# Nanobody design against a bacterial immunity protein

The target is immunity protein 10 of a polymorphic toxin system: MILAPEKLSFRISTTDIEVIYTESNGVKLTVEVQSLDDFRHDKYHAVTFNFSNVAEVKCISLNFSEFNHDEYEISLKIDDPLTYWEQTGINPDPGVYCVTNSELLRDKGLVYDPNNRLNLKHYLIIGYDSYAEVIASKYEFSGI

The starting nanobody, numbered sequentially: EVQLVESGGGLVQAGGSLRLSCVASGIPVRRGTLAWYRQPPGNERDWVATIFMYFPSYADSVKGRFTVSRDNAKNTLYLQMNSLEPEDTATYYCWDSAKKIWGQGTLVTVSS

The two are predicted to dock like this:
Amino acid sequence: MILAPEKLSFRISTTDIEVIYTESNGVKLTVEVQSLDDFRHDKYHAVTFNFSNVAEVKCISLNFSEFNHDEYEISLKIDDPLTYWEQTGINPDPGVYCVTNSELLRDKGLVYDPNNRLNLKHYLIIGYDSYAEVIASKYEFSGI
Amino acid sequence: EVQLVESGGGLVQAGGSLRLSCVASGIPVRRGTLAWYRQPPGNERDWVATIFMYFPSYADSVKGRFTVSRDNAKNTLYLQMNSLEPEDTATYYCWDSAKKIWGQGTLVTVSS
């Protein structure tokens, strides 16, 4: 499984993931994050991801660093991730990813989107001891 | 203040395994930017592995043989080294890029 990091200016640094699903409003996923300024000052703030056109949400509670993916490949090999973040404003490993060449979308894409109009993506969001997967068209985030 | 203390080095035969530890104080390892470097005798320090946030990265020379991990409860970074070769002989250092602080190093010697 190949994970493409989302281009975000912050990283997830959370002790919990809150997922609220409703049929009418889709998925709202809330985590604590750090902007670069938060990181420098040991501060945290909440961010809510609002996913649109959600076909599936999956919450997995795993108790540790057993999220060890030797099959997982990030194309960016960065010797100094903090300097990269400082220089570009983009965190290279934010904890939010798009799964490229998703087997789930390949197998179930027509089930989710029979008219092929939603441009569904496979998102993966990593918390402290858990992770979530969301099949959706897009997301926006809010929070400070 | 951030301090990094490595341990677990020693003498091992080729093909053997060692696990190095880096105990951090002054920063939680889950929130740091910690890496392993190594300095072969008479050479410069070379990058070995980083665990930044959630996913590890490895130098090509160690990929598949070395594994970096964290124990947040013990505030410790680990380097599991398997299938060791004489070319892996070096002093291994833990590095925090945020504070630009090195540990003292732990010597690994791999005999043929």
């Amino acid at each position: 499984m190949i994970l493409a990091p989302e281009k975000l200016s912050f990283r997830i640094s959370t002790t919990d993931i809150e997922v609220i699903y409703t049929e009418s409003n889709g998925v709202k996923l809330t985590v604590e994050v750090q902007s670069l300024d938060d990181f420098r000052h040991d501060k945290y703030h909440a961010v809510t991801f609002n996913f649109s056109n959600v076909a599936e949400v999956k919450c997995i509670s795993l108790n540790f660093s057993e999220f060890n993916h030797d099959e997982y490949e990030i194309s960016l090999k960065i010797d100094d991730p903090l300097t990269y973040w400082e220089q570009t404003g983009i965190n290279p490993d934010p904890g939010v990813y798009c799964v490229t060449n998703s087997e789930l979308l390949r197998d179930k894409g027509l089930v989710y989107d029979p008219n092929n109009r939603l441009n569904l993506k496979h998102y993966l969001i990593i918390g402290y001891d858990s992770y979530a997967e969301v099949i959706a068209s897009k997301y926006e985030f809010s929070g400070i | 203040e951030v301090q990094l203390v490595e341990s677990g080095g020693g003498l091992v035969q080729a093909g053997g395994s060692l696990r190095l530890s880096c105990v951090a104080s002054g920063i939680p390892v889950r929130r740091g930017t910690l890496a392993w470097y190594r300095q072969p005798p008479g050479n410069e320090r070379d990058w070995v592995a980083t665990i930044f946030m959630y996913f590890p990265s490895y130098a090509d020379s160690v990929k598949g043989r070395f594994t970096v991990s964290r124990d947040n409860a013990k505030n410790t970074l680990y380097l599991q080294m398997n299938s060791l070769e004489p070319e892996d002989t070096a002093t291994y250092y833990c590095w925090d890029s945020a504070k630009k602080i090195w540990g003292q190093g732990t010597l690994v010697t791999v005999s043929s």

Nothing here is measured; all structures and binding effects are computed predictions.

## Binder position 55 and the CDR1 loop

The first mutant changes binder methionine 53 to serine, phenylalanine 55 to tyrosine and serine 97 to aspartate. Predicted affinity stands below that of the starting design. Originally, Met53 rests against target Arg11, and Phe55 against a hydrophobic patch including Ile74, Tyr97 and Ile126. Added polarity may suit these sites poorly, but the mutant cannot be placed reliably.

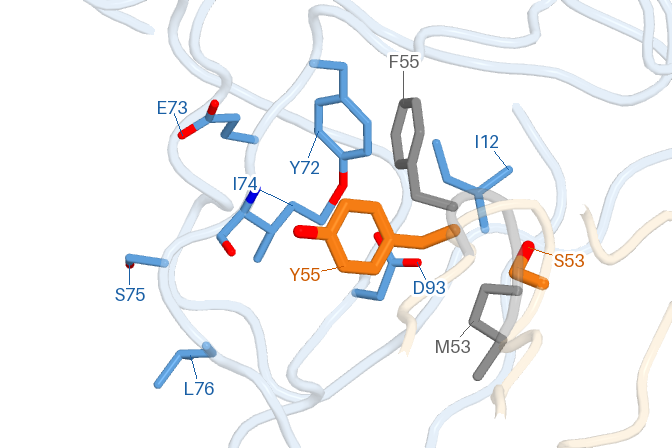
Binder changes to Tyr55 and Ser53, overlaid on the earlier pose near target Ile74 and Asp93, with old side chains gray, new ones orange and target residues blue. Only one of the repeated predictions is pictured each time, with dashes for its possible hydrogen bonds; the text follows the consensus of the predictions, so the two can differ.

With arginine 31 to leucine, threonine 33 to tyrosine and threonine 50 to lysine, the nanobody is a weaker predicted binder than the starting design. The original residues only graze the target, and without a dependable model of the new complex, contacts cannot explain the loss.

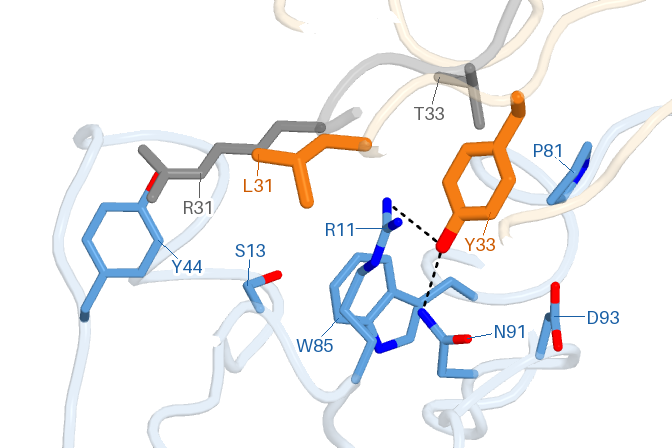
Binder changes to Leu31 and Tyr33, with target Arg11, Pro81 and Trp85.

Next come arginine 31 to tyrosine, glycine 32 to lysine and phenylalanine 55 to isoleucine. Predicted binding worsens, and the starting design remains the current lead. Binder Gly32 has no lasting target contact, but lysine might restrict the loop's shape. Again the binding position is uncertain.

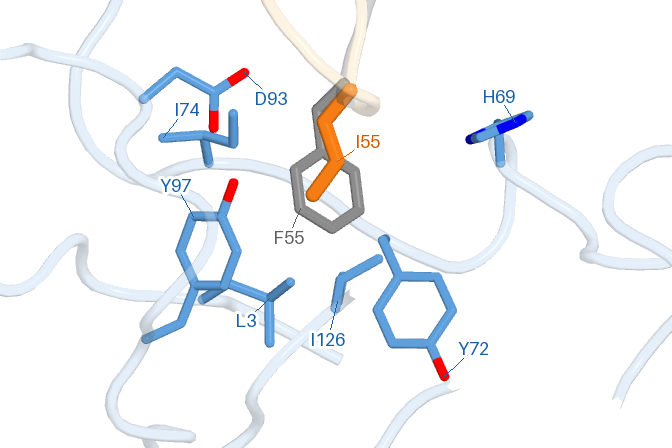
The binder change to Ile55, with target Tyr72, Ile74 and Tyr97.

Another mutant combines arginine 31 to tyrosine, threonine 33 to phenylalanine and phenylalanine 55 to isoleucine. Computed affinity stands above that of the current lead, and all three changes carry forward. The binder shifts, and Phe33 nestles among target Arg11, Phe39, Pro81, Leu82 and Trp85, a largely nonpolar surface that threonine hardly reached. Tyr31 hydrogen-bonds to target Arg11 and Thr14, while Ile55 retains Ile74 and Tyr97. Comparison with the previous mutant points to gaining Phe33, keeping Gly32, or both.

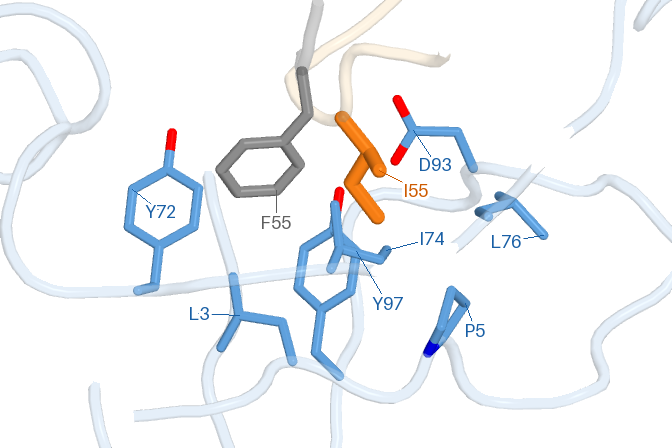
The binder change to Ile55, with target Ile74, Asp93 and Tyr97.

## CDR2 around target Asp93

Changing tyrosine 54 to arginine and proline 56 to leucine gives a far stronger predicted binder, which becomes the current lead. Arg54 keeps tyrosine's contact with target Ile126 and its backbone hydrogen bond to Asp93, gives up a bond to Gly127, and reaches Tyr72 and Tyr97. Leu56 makes no consistent contact. Arginine's long side chain suits aromatic neighbours, and removing proline may relax the loop, but the contributions cannot be separated.

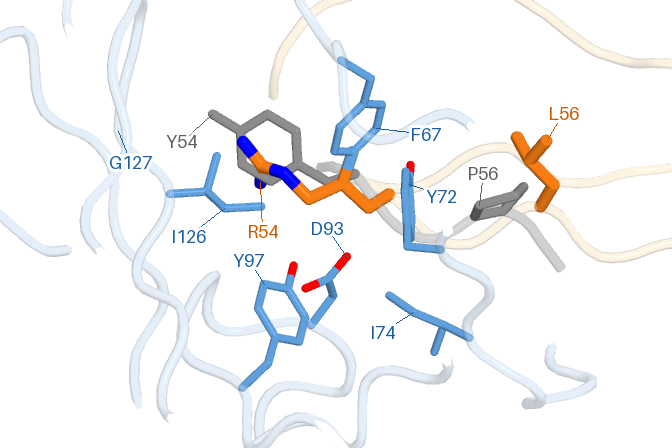
Binder changes to Arg54 and Leu56, with target Tyr72, Asp93, Tyr97 and Ile126.

The next changes are tyrosine 31 to lysine, phenylalanine 52 to methionine and methionine 53 to isoleucine. Predicted binding improves, making this the current lead. Lys31 trades target Ser13 for Tyr128 and a hydrogen bond to Tyr44. Met52 exchanges Asn91 and Pro92 for Ile78, while Ile53 reaches Arg11 and Tyr128 and bonds through its backbone to Asp93. Binder Arg54 also gains hydrogen bonds to the target's Ile12 and Asp93 backbones, suggesting a better seated loop.

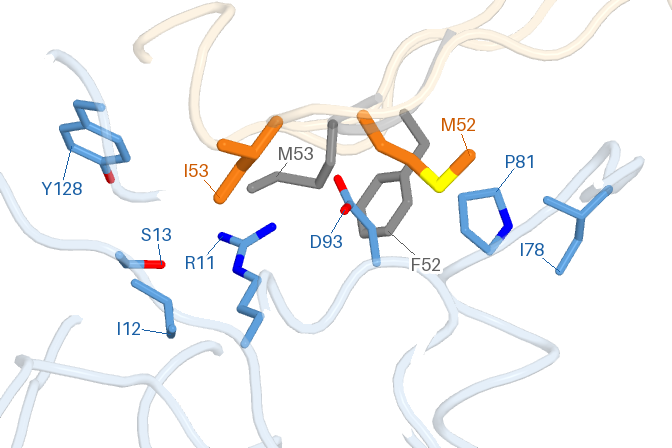
Binder changes to Met52 and Ile53, with target Arg11, Ile78, Asp93 and Tyr128.

## Binder position 31 and the target's 78–81 stretch

After lysine 31 to methionine and threonine 50 to arginine, predicted affinity falls far below that of the current lead. No trustworthy pose emerges. Methionine cannot replace lysine's hydrogen bond to target Tyr44, and arginine may be too bulky where Thr50 bonds to the target's Asp79 backbone beside Pro81.

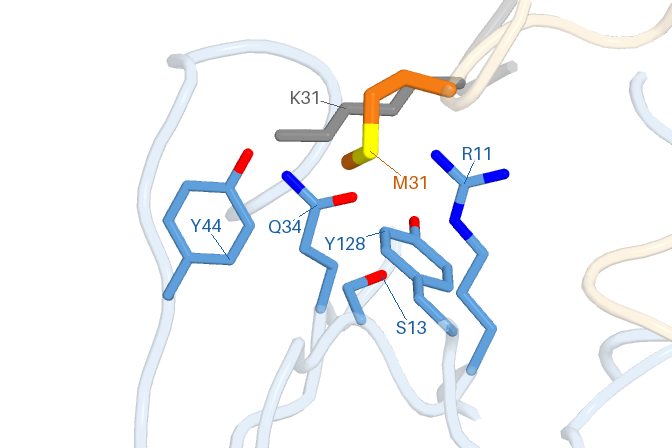
The binder change to Met31, with target Arg11, Tyr44 and Tyr128.

The mutant with lysine 31 to glutamine and serine 57 to phenylalanine is expected to bind more weakly than the current lead. Gln31 preserves the hydrogen bonds to target Arg11 and Tyr44 and adds one to Tyr128. Phe57 replaces serine's bond to the target's Ile78 backbone with nonpolar contact at Leu76 and Ile78. That exchange may be costly, as may the lost bond between binder Asn72 and target Glu66.

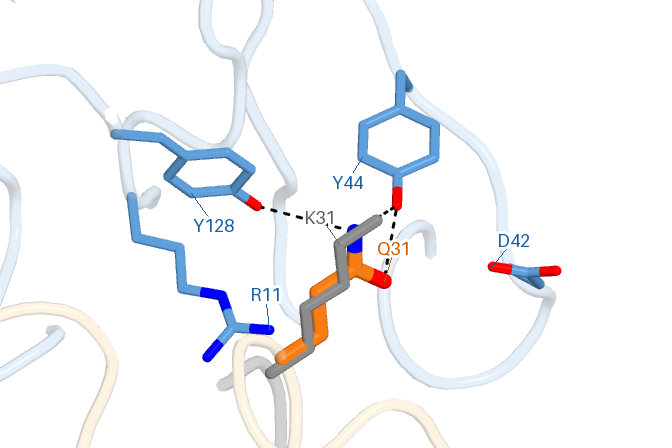
The binder change to Gln31, with target Arg11, Tyr44 and Tyr128.

## Binder position 33 and the target's helices

With phenylalanine 33 to threonine, methionine 52 to phenylalanine and tyrosine 58 to tryptophan, predicted binding worsens greatly. Thr33 retains only target Pro81 from the ring's broad footprint. Phe52 picks up target Arg11 and Trp85, apparently without compensating, and Trp58 finds no stable partner. Uncovering target Phe39 and Leu82 is a plausible cause.

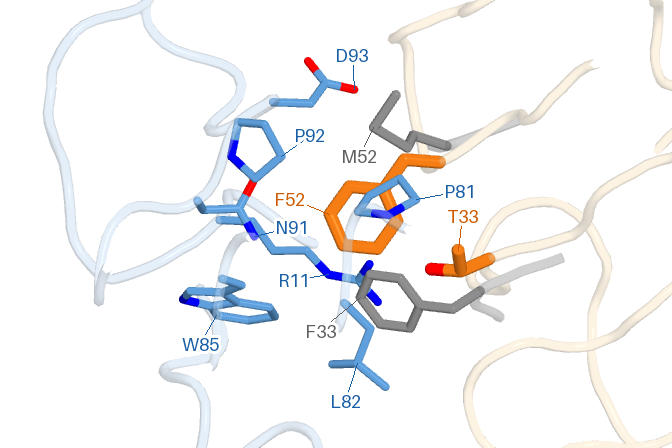
Binder changes to Phe52 and Thr33, with target Pro81, Leu82 and Trp85.

Computed affinity after phenylalanine 33 to isoleucine, isoleucine 53 to proline and serine 97 to alanine stands far below that of the current lead. Ile33 keeps only target Phe39, although Ala97 now meets Phe39 and Leu82. Pro53 loses target Arg11, Tyr128 and the backbone bond to Asp93. Proline has no amide hydrogen to donate and may distort the loop.

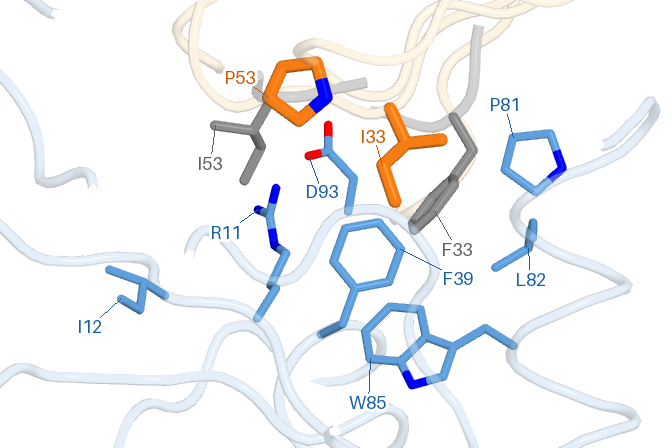
Binder changes to Ile33 and Pro53, with target Arg11, Phe39 and Asp93.

## The CDR loops across the target's face

Changing arginine 30 to methionine, isoleucine 51 to tyrosine and isoleucine 55 to leucine yields a weaker predicted binder than the current lead. Met30 still touches target Tyr128 but cannot form arginine's salt bridge to Asp129. Tyr51 loses target Phe67, and binder Arg70 and Asn72 release Glu66. Leu55 keeps target Ile74 and Asp93, so the other changes seem likelier causes.

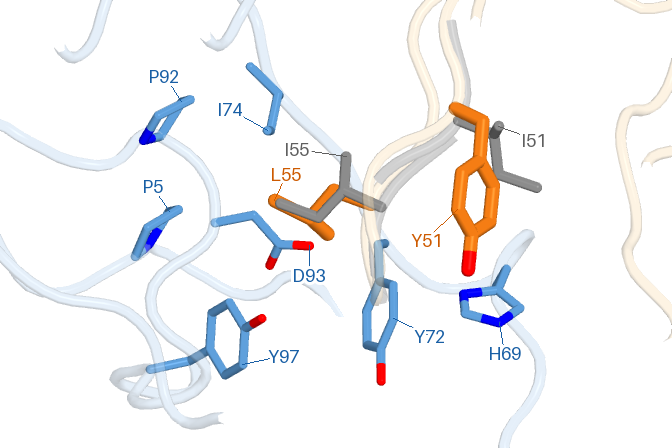
Binder changes to Leu55 and Tyr51, with target Tyr72, Ile74 and Tyr97.

For lysine 31 to methionine, phenylalanine 33 to valine and alanine 98 to valine, predicted binding is much worse. Binder Phe33 and Ala98 both contact target Phe39 in the current lead, so resizing them together may spoil the fit, while Met31 again removes a polar tip. The complex is too uncertain to confirm either idea.

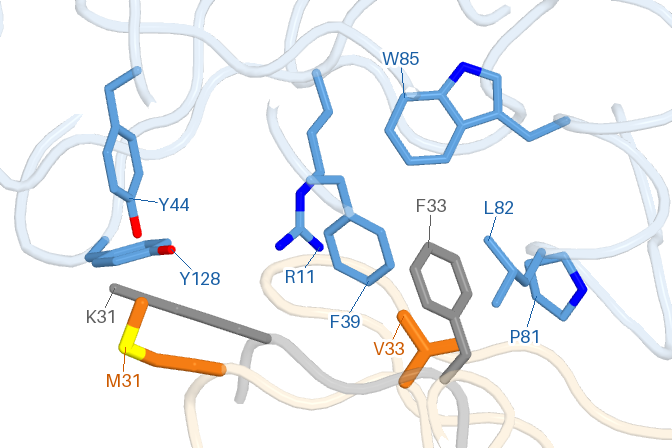
Binder changes to Val33 and Met31, with target Phe39, Tyr44 and Trp85.

Isoleucine 51 to asparagine with isoleucine 55 to arginine puts expected affinity far below that of the current lead. Asn51 loses target Phe67. Arg55 keeps isoleucine's contacts and adds hydrogen bonds to the target's Leu76 and Pro92 backbones, but neighbouring Arg54 no longer lies against Asp93 and Tyr97. A charge beside target Ile74 and Leu76 may cost more than the new bonds repay.

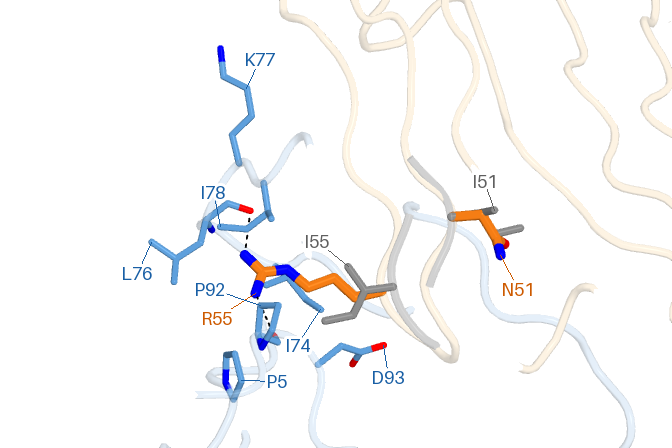
Binder changes to Arg55 and Asn51, with target Ile74, Leu76 and Pro92.

The mutant carrying arginine 54 to lysine and isoleucine 55 to serine is modelled as a weaker binder than the current lead. Lys54 retains target Tyr97, Ile126 and the backbone bond to Asp93, but loses arginine's salt bridge to Asp93 and its hydrogen bonds to Ile12, Tyr97 and Ile126. A single amine probably cannot replace the branched guanidinium group. The smaller Ser55 also loses target Leu76.

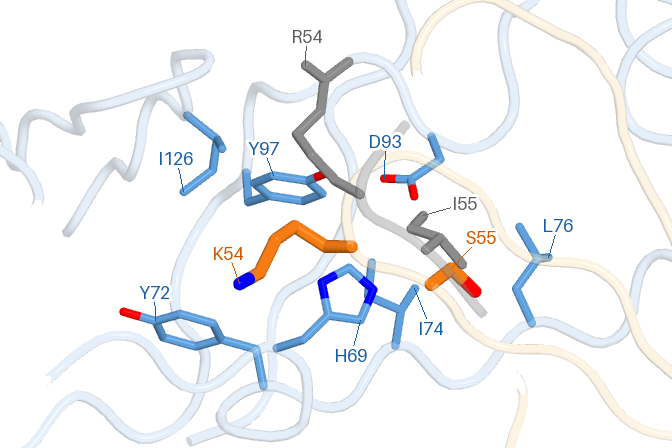
Binder changes to Lys54 and Ser55, with target Leu76, Asp93, Tyr97 and Ile126.

With lysine 31 to isoleucine, phenylalanine 33 to isoleucine and isoleucine 55 to leucine, predicted binding holds about steady, and the current lead stays. Ile31 loses target Tyr44 but keeps Arg11 and Tyr128. Ile33 covers target Phe39, Pro81 and Leu82, and Leu55 keeps Ile74 and Asp93. A new salt bridge from binder Lys63 to target Glu73 may offset the losses. Neither the Tyr44 bond nor a ring at 33 appears essential, which casts more suspicion on Pro53 in the earlier Ile33 mutant.

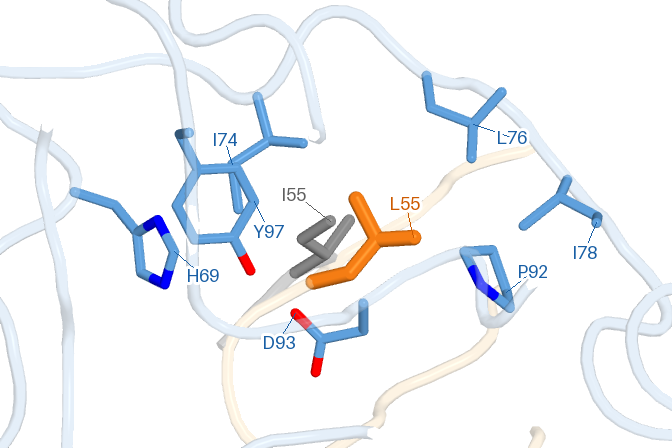
The binder change to Leu55, with target Ile74, Leu76 and Asp93.

## What the target wants from a binder

The best design carries Lys31, Phe33, Met52, Ile53, Arg54, Ile55 and Leu56. It has a confidently modelled interface and is predicted to bind far better than the starting nanobody.

Its sequence: EVQLVESGGGLVQAGGSLRLSCVASGIPVRKGFLAWYRQPPGNERDWVATIMIRILSYADSVKGRFTVSRDNAKNTLYLQMNSLEPEDTATYYCWDSAKKIWGQGTLVTVSS

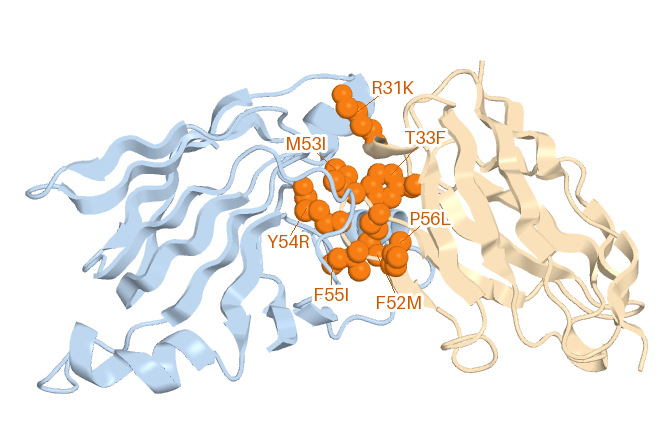
The final complex, with the target pale blue, the binder pale orange and side chains that differ from the start as orange spheres.

The predictions favor a binder anchored by CDR2, with arginine at 54 engaging target Asp93, Tyr97 and nearby backbone. Around it they favor nonpolar side chains: isoleucine at 51 against target Phe67, methionine at 52 against Ile78 and Pro81, isoleucine at 53, and isoleucine or leucine at 55 against Ile74. Backbone hydrogen bonds from 53–55 to target Asp93 appear worth preserving.

In CDR1, they favor a sizeable hydrophobe at 33, phenylalanine or in one combination isoleucine, over target Phe39, Pro81 and Leu82. Arg30 pairs with target Asp129, while 31 accepts lysine or isoleucine beside Tyr128. Small hydroxyl residues at 50 and 57 suit the target's backbone at Ile78 and Asp79.

The predictions discourage long basic residues at 50, proline at 53, polar replacements at 51 or 55, methionine at 31, and threonine or valine at 33. Each was tested alongside other changes, so these cautions remain inferences.